The starting design is a 122-residue nanobody set against an Xcc1710-like domain-containing protein from Burkholderiales, where it covers a patch of strands, helix and loops. All structures and binding effects described here are model predictions, not experimental findings.

Target: MKLQPDFSPDTQMVSAYGPGYVEVNGVRHTSACVFAPQQAPKPWGAEHVGALLPAHIDALLLDPLPEVVLIGTGREQHLLPAALMRQLISRRIGWEVMDTAAACRTYNILAGEGRHVLAALMIE

Starting nanobody: EVQLVESGGGLVQPGGSLTLSCAASGFTVGSYFMAWYRQAPGKKRELVAGINRNGFRLYMDSVKGRFTISRDNAKNSVYLQMNSLRAEDTAVYYCARYTVSRRRLKAVVDSWGQGTLVTVSS

This is the structural model for those sequences.
Amino acid sequence: MKLQPDFSPDTQMVSAYGPGYVEVNGVRHTSACVFAPQQAPKPWGAEHVGALLPAHIDALLLDPLPEVVLIGTGREQHLLPAALMRQLISRRIGWEVMDTAAACRTYNILAGEGRHVLAALMIE
Amino acid sequence: EVQLVESGGGLVQPGGSLTLSCAASGFTVGSYFMAWYRQAPGKKRELVAGINRNGFRLYMDSVKGRFTISRDNAKNSVYLQMNSLRAEDTAVYYCARYTVSRRRLKAVVDSWGQGTLVTVSS
């Protein structure tokens, strides 16, 4: 194959990030958000690791289900309760936890490869 | 063998402009997420800008609106146009190639250039 897949102007990609914000397709977000290549950012509600609840993980089980979930825990990588991840494991959804900046970079690479990746970001 | 060679660094006054070039060999820049990093004295190396295989660009907050990353696939090169330079932009600038670690699904730099020094001072 000699051609990369074309991306529409609506494909959601991280265009910038910094302290307190992530910018997706030129739009700044300052609260925790969830997005995918074909889904514009929406509020996630899990503003920091200490506020994370099972309902927040349930919210990541979109239709269609993502292949990979990238969880950004803010400025630093934090451990997450293993019990919460079982919902993703049982549905064969790949997942990784990292600081939010790393999640932004990884998301753009995976989305650019045509993967069905979901970003769930705590923004600090 | 993979090589990244930066050029274009130098001494410039505040408010000035400079263009950095990264000539790549051993691979095709258009197939990878390519990035510019910088490291100021006493600081950790930090991402400045990135461009993915589809041409989407990513910038750190402090350079957005002043710096532009671009790519020329025919010359197998990546560029960083730096405008409105400030003293805090003084650093060694590195070209980097990213890949995603299959095992952890996390972006990692797998190749670095040697760096080019940018000094912004009156």

Residues are numbered sequentially along each chain, without an antibody scheme. In the binder's CDR2, F56 rests against target F7 and M13, L58 lies along target V14 to Y17, and Y59 makes a backbone hydrogen bond with target S15. Framework residues D61 and K64 form salt bridges with target R28 and E23. Binder F33, from CDR1, joins Y98 and V100 of CDR3 around I109 on a target helix.

Each step makes one or more replacements in the parent sequence, meaning the best binder so far.

Step 1 combines N54Y, F56V and V100Y. In the parent, N54 touches target F7 and G112, F56 meets F7 and M13, and V100 meets I109 and L110. Relative to the parent sequence, the set greatly weakens the predicted association. No reliable pose emerges, so the loss cannot be traced to a particular contact.

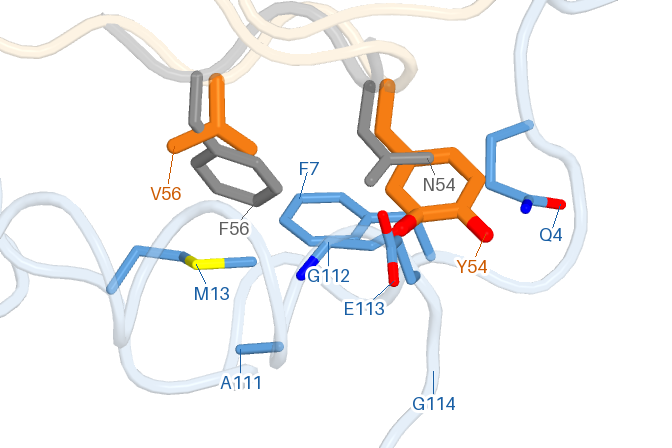
N54Y and F56V are shown near target F7, M13 and G112, with old side chains in gray, new ones in orange and target residues in blue. Each close-up shows one of several predicted models, with close polar atoms joined by dashes; only those that persist from model to model count as bonds in the text.

Step 2 makes R53Y, replacing a CDR2 arginine that leans on target G112. With this replacement, the complex is expected to be less stable. The tyrosine hydrogen-bonds to the backbone of target G112 and E113, but binder N54 loses its contact with G112. The ring may gain its bonds at its neighbor's expense.

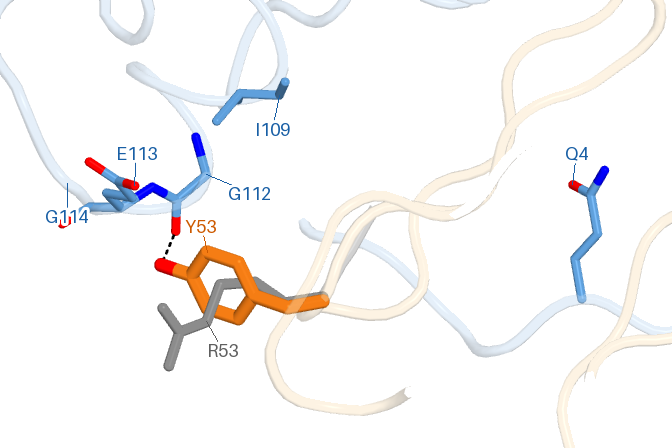
R53Y is shown beside target G112 and E113.

Step 3 brings together F33W, N52V and R53Y. The original residues respectively touch target I109, hydrogen-bond to the N108 backbone and rest on G112. Calculations indicate that the combination disfavors complex formation. The pose is uncertain, though R53Y may contribute, given its effect alone.

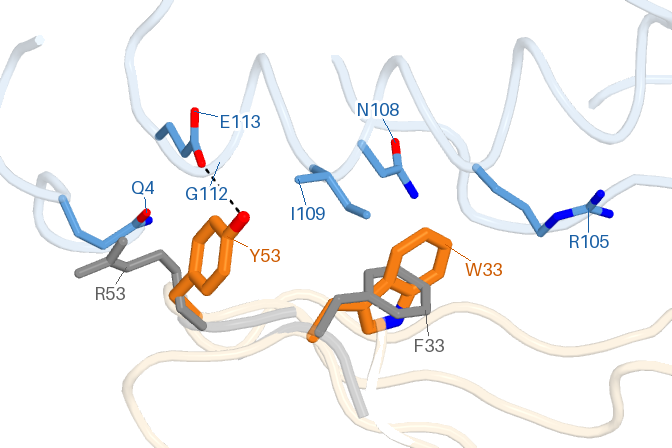
R53Y and F33W appear with target N108, I109 and G112.

Step 4 pairs L58K with Y98F. L58 covers the target strand around A16, while Y98 touches target I109 and hydrogen-bonds to R105. Once both are in the sequence, predicted affinity is much lower. There is no dependable pose to inspect, but partly burying a lysine's charge where leucine sat is a plausible cost.

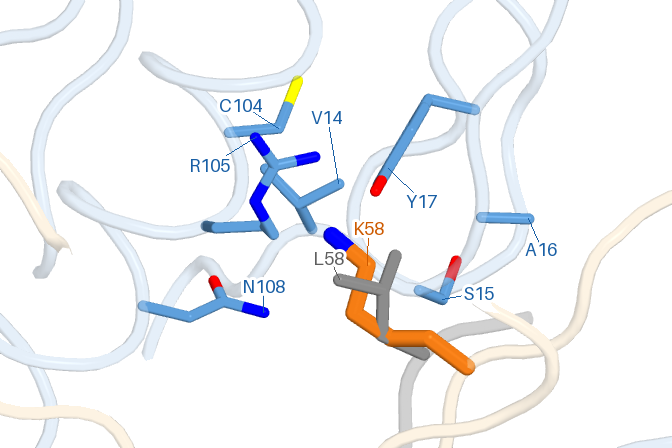
L58K is shown with target V14 through Y17.

Step 5 tries N52T, F56Y and R104G. N52 bonds to the target's N108 backbone, F56 contacts F7 and M13, and R104 in CDR3 grazes target E96. Given these replacements, the binder is predicted to bind worse. T52 touches N108 without the bond, Y56 shifts from F7 toward V14 and S15, and G104 makes no lasting contact. Binder Y59 also loses its bond to target S15, suggesting that CDR2 sits less well.

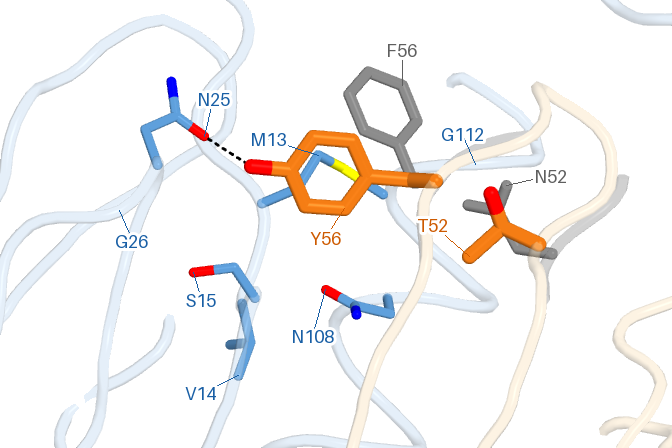
F56Y and N52T appear near target M13, S15 and N108.

Step 6 makes G30N at a CDR1 position with no persistent target contact. It leaves the predicted association essentially unaltered, and the parent stays. The asparagine does not engage the target either, which probably explains the indifference.

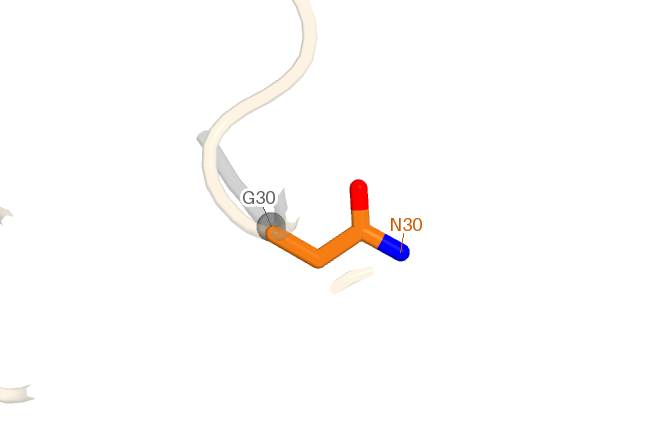
G30N is shown with no target residue close enough to draw.

Step 7 combines F33I, F56T and L58I, at positions facing target I109, the F7 and M13 pair, and V14 to Y17, respectively. Assuming the binder acquires all three, the modelled complex is far less stable. Its geometry is unresolved. All the new side chains branch close to the backbone and may fill these sites poorly.

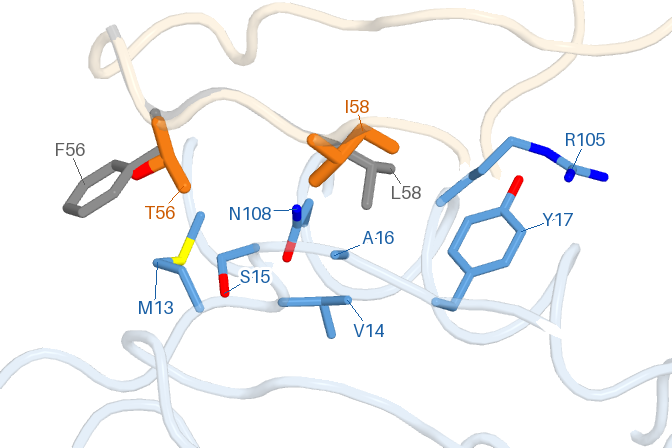
L58I and F56T are laid onto the parent's pose, beside target M13 through Y17.

Step 8 makes R57P in CDR2, where the arginine only brushes target V14 and S15. Calculations indicate that this strongly favors complex formation, and R57P enters the parent sequence. Proline itself makes just as little contact, but binder Y59 gains a backbone hydrogen bond with target Y17, and binder M60 settles against that tyrosine. Proline restricts backbone rotation, so it may hold this segment in a shape suited to pairing with the target strand.

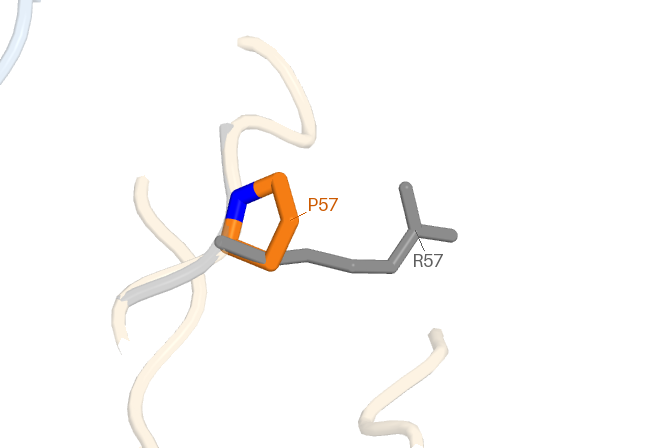
R57P is shown on the binder, with no target residue near enough to include.

Step 9 makes L105R, replacing a CDR3 leucine that touches target V68. With arginine in place, predicted affinity is lower. The new side chain reaches target V68 and E96 but also comes close to target R115. Repulsion between the positive charges is the likely penalty.

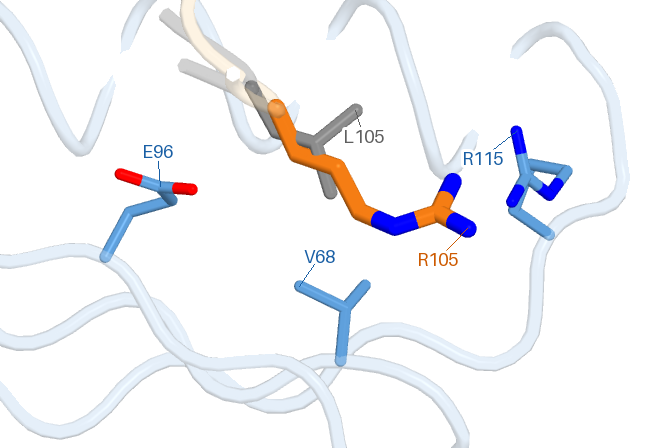
Binder L105R appears among target V68, E96 and R115.

Step 10 tries R53G, F56L and Y59A. R53 now touches target G112 and E113, F56 meets F7, M13 and S15, and Y59 pairs with the backbone of S15 and Y17. This variant is expected to bind much worse. It cannot be placed with confidence; trimming three side chains may remove too much support from CDR2.

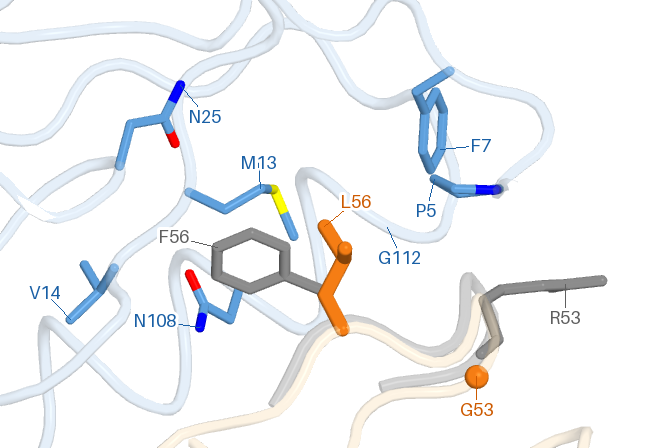
F56L and R53G are shown near target F7, M13 and G112.

Step 11 pairs F33Y, at the contact with target I109, and L58M, at the contact with V14 to Y17. Compared with the parent, the pair sharply weakens the computed association. Y33 still touches I109, but M58 loses A16, and binder Y59 and D61 lose their backbone bonds to target Y17. A poorer fit along the strand could be responsible, though neither replacement is tested alone.

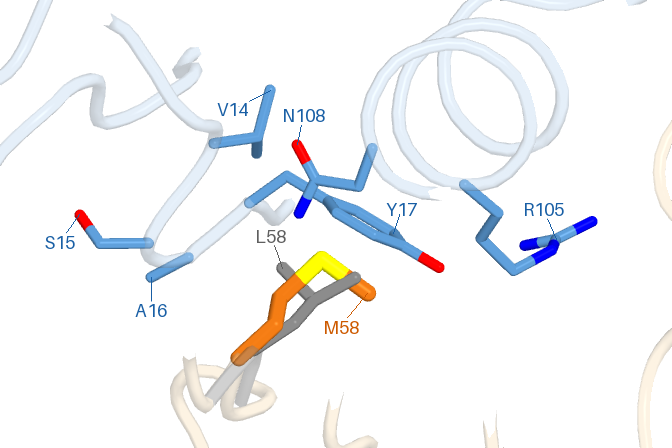
L58M is drawn alongside target V14, S15, A16 and Y17.

Step 12 combines R53Y, L58S and Y59F. R53 lies against target G112 and E113, while L58 and Y59 follow the target strand through side-chain and backbone contacts. With these changes, the complex is predicted to be far less stable. No trustworthy pose results, but a small, polar serine probably cannot replace leucine's nonpolar surface.

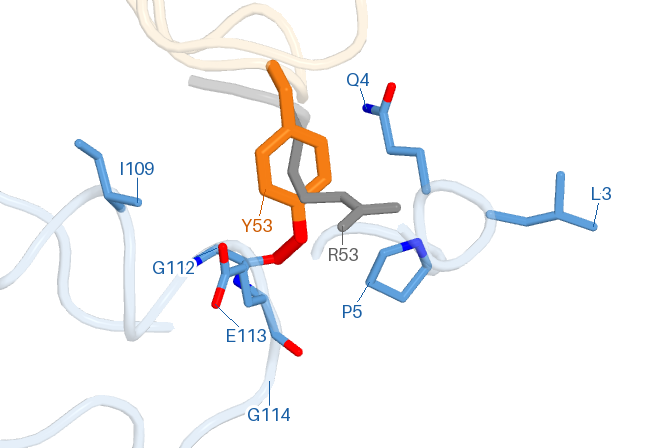
R53Y is shown near target Q4, G112 and E113.

Step 13 makes N52A, R53K and L105I. N52 bonds to the target's N108 backbone, R53 touches G112 and E113, and L105 touches V68. By calculation, the set favors complex formation, and all three replacements are carried forward. A52 makes only glancing contacts, K53 keeps E113, and I105 keeps V68 while adding contact and a backbone hydrogen bond with target E96. Binder F33 gains target N108, and binder R104 bonds to the target's V97 backbone. These gains may outweigh the loss of the N52 bond and the backbone bonds to target Y17, but no single replacement can take the credit.

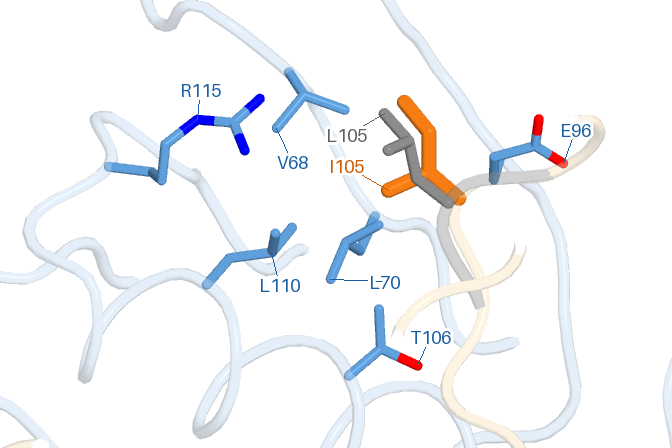
L105I appears with target V68, L70, E96 and L110.

Step 14 tries F33Y, L58F and A107T. F33 touches target N108 and I109, L58 spans V14 to Y17, and A107 in CDR3 sits against target R105 and T106, bonding to the latter through its backbone. Once these are in the sequence, expected affinity is much lower. F58 keeps the strand contacts, but Y33 loses N108, and T107 touches T106 and I109 without the bond. Salt bridges to target R28 and E96 also disappear, so the added bulk may unsettle the wider interface.

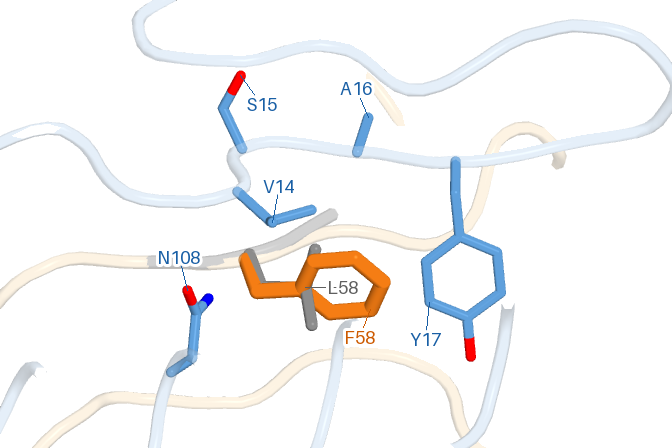
L58F is shown with target V14 through Y17 and N108.

Step 15 makes F56Y alone, at the ring touching target F7, M13 and S15. The binder is predicted to bind about as well as before, and the parent keeps F56. Tyrosine meets the same residues, suggesting that the ring does the work and the hydroxyl adds little.

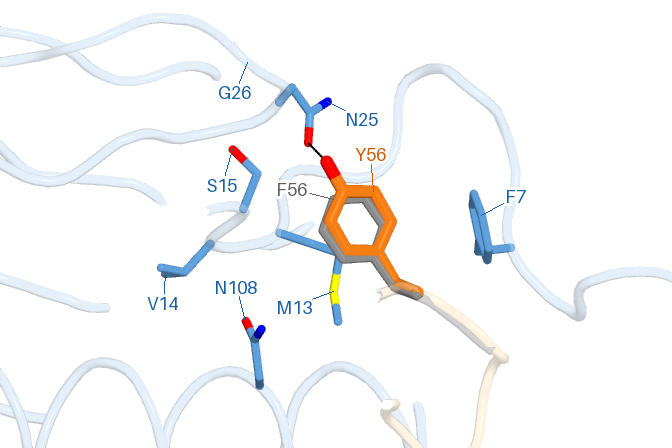
F56Y appears beside target F7, M13 and S15.

Step 16 combines N54M, F56H and Y59H. N54 touches target D6, F7 and G112 and shares a backbone bond with D6; F56 meets F7, M13 and S15; Y59 pairs with S15. Relative to the parent sequence, the modelled association is much weaker. H59 preserves its backbone bond, but M54 keeps only F7 and H56 loses S15. Binder K53 and L58 shed contacts too, pointing to a general loosening of CDR2.

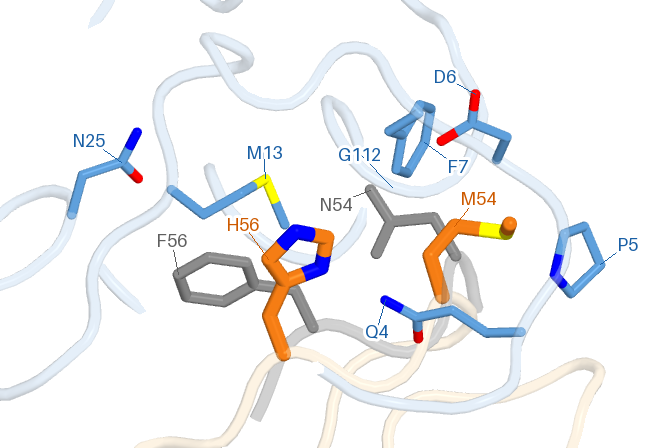
N54M and F56H are shown near target D6, F7, M13 and G112.

Step 17 pairs Y98L with R104G. Y98 contacts target I109 and hydrogen-bonds to R105, while R104 has a salt bridge with target E96 and a bond to the V97 backbone. Assuming the binder acquires both, the predicted complex is more stable, and both join the parent sequence. L98 keeps only I109, G104 scarcely reaches E96, and the salt bridge to target R28 goes. However, binder Y59 and D61 regain their backbone bonds with target Y17, and binder V100 reaches target L110. The pair may let the binder settle more closely along the strand, though their separate effects are unknown.

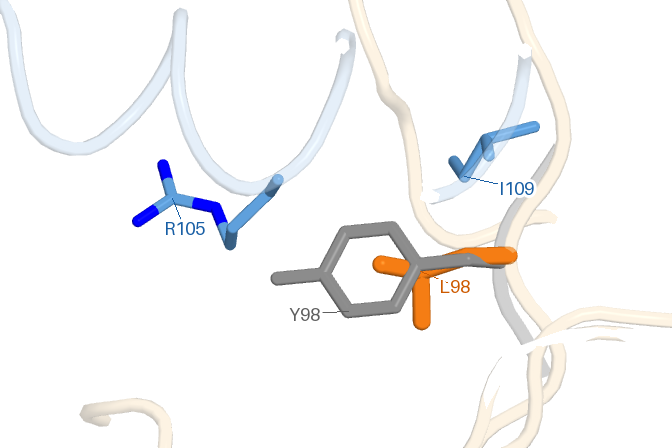
Y98L is drawn with target R105 and I109.

Step 18 makes N54R and F56Y. N54 touches target D6, F7 and G112, and F56 touches F7, M13 and S15. Calculations indicate that the pair disfavors complex formation. R54 bonds to the G112 backbone but gives up D6 and F7, while Y56 trades S15 for target T11. Since F56Y was neutral in an earlier parent, N54R is the likelier cause.

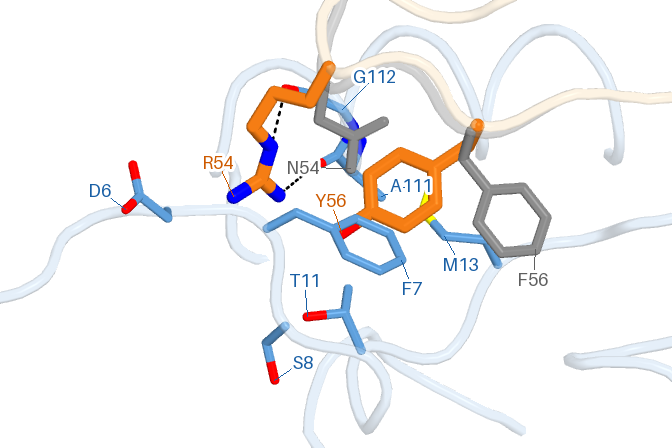
F56Y and N54R appear near target F7, T11, M13 and G112.

The best design is the one from step 17. It carries N52A, R53K, R57P, Y98L, R104G and L105I, has a confidently modelled interface, and is predicted to bind far better than the start.

Final nanobody: EVQLVESGGGLVQPGGSLTLSCAASGFTVGSYFMAWYRQAPGKKRELVAGIAKNGFPLYMDSVKGRFTISRDNAKNSVYLQMNSLRAEDTAVYYCARLTVSRRGIKAVVDSWGQGTLVTVSS

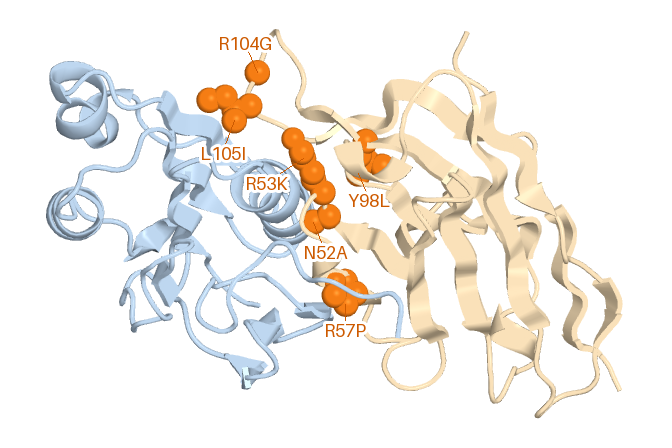
The whole final complex is shown with the target in pale blue, the binder in pale orange and side chains that differ from the start as orange spheres.

Against this target, the predictions favor a binder whose backbone at Y59 and D61 pairs with the target strand from S15 to Y17, with proline at 57, leucine at 58 and K64 reaching target E23. They also favor phenylalanine or tyrosine at 56 against target F7 and M13, with a compact asparagine at 54. Around target I109 and L110, the preferred binder side chains are nonpolar: F33, L98 and V100. A small A107 fits beside target T106, and an aliphatic residue at binder position 105 suits target V68.

The same predictions argue against a positive charge near target R115 and against tyrosine at binder position 53, where the best design has lysine. Every variant replacing binder F33, N54 or L58 fares worse, although always alongside other changes. Side-chain hydrogen bonds and salt bridges from binder positions 52, 98 and 104 appear expendable when the strand pairing and nonpolar contacts hold.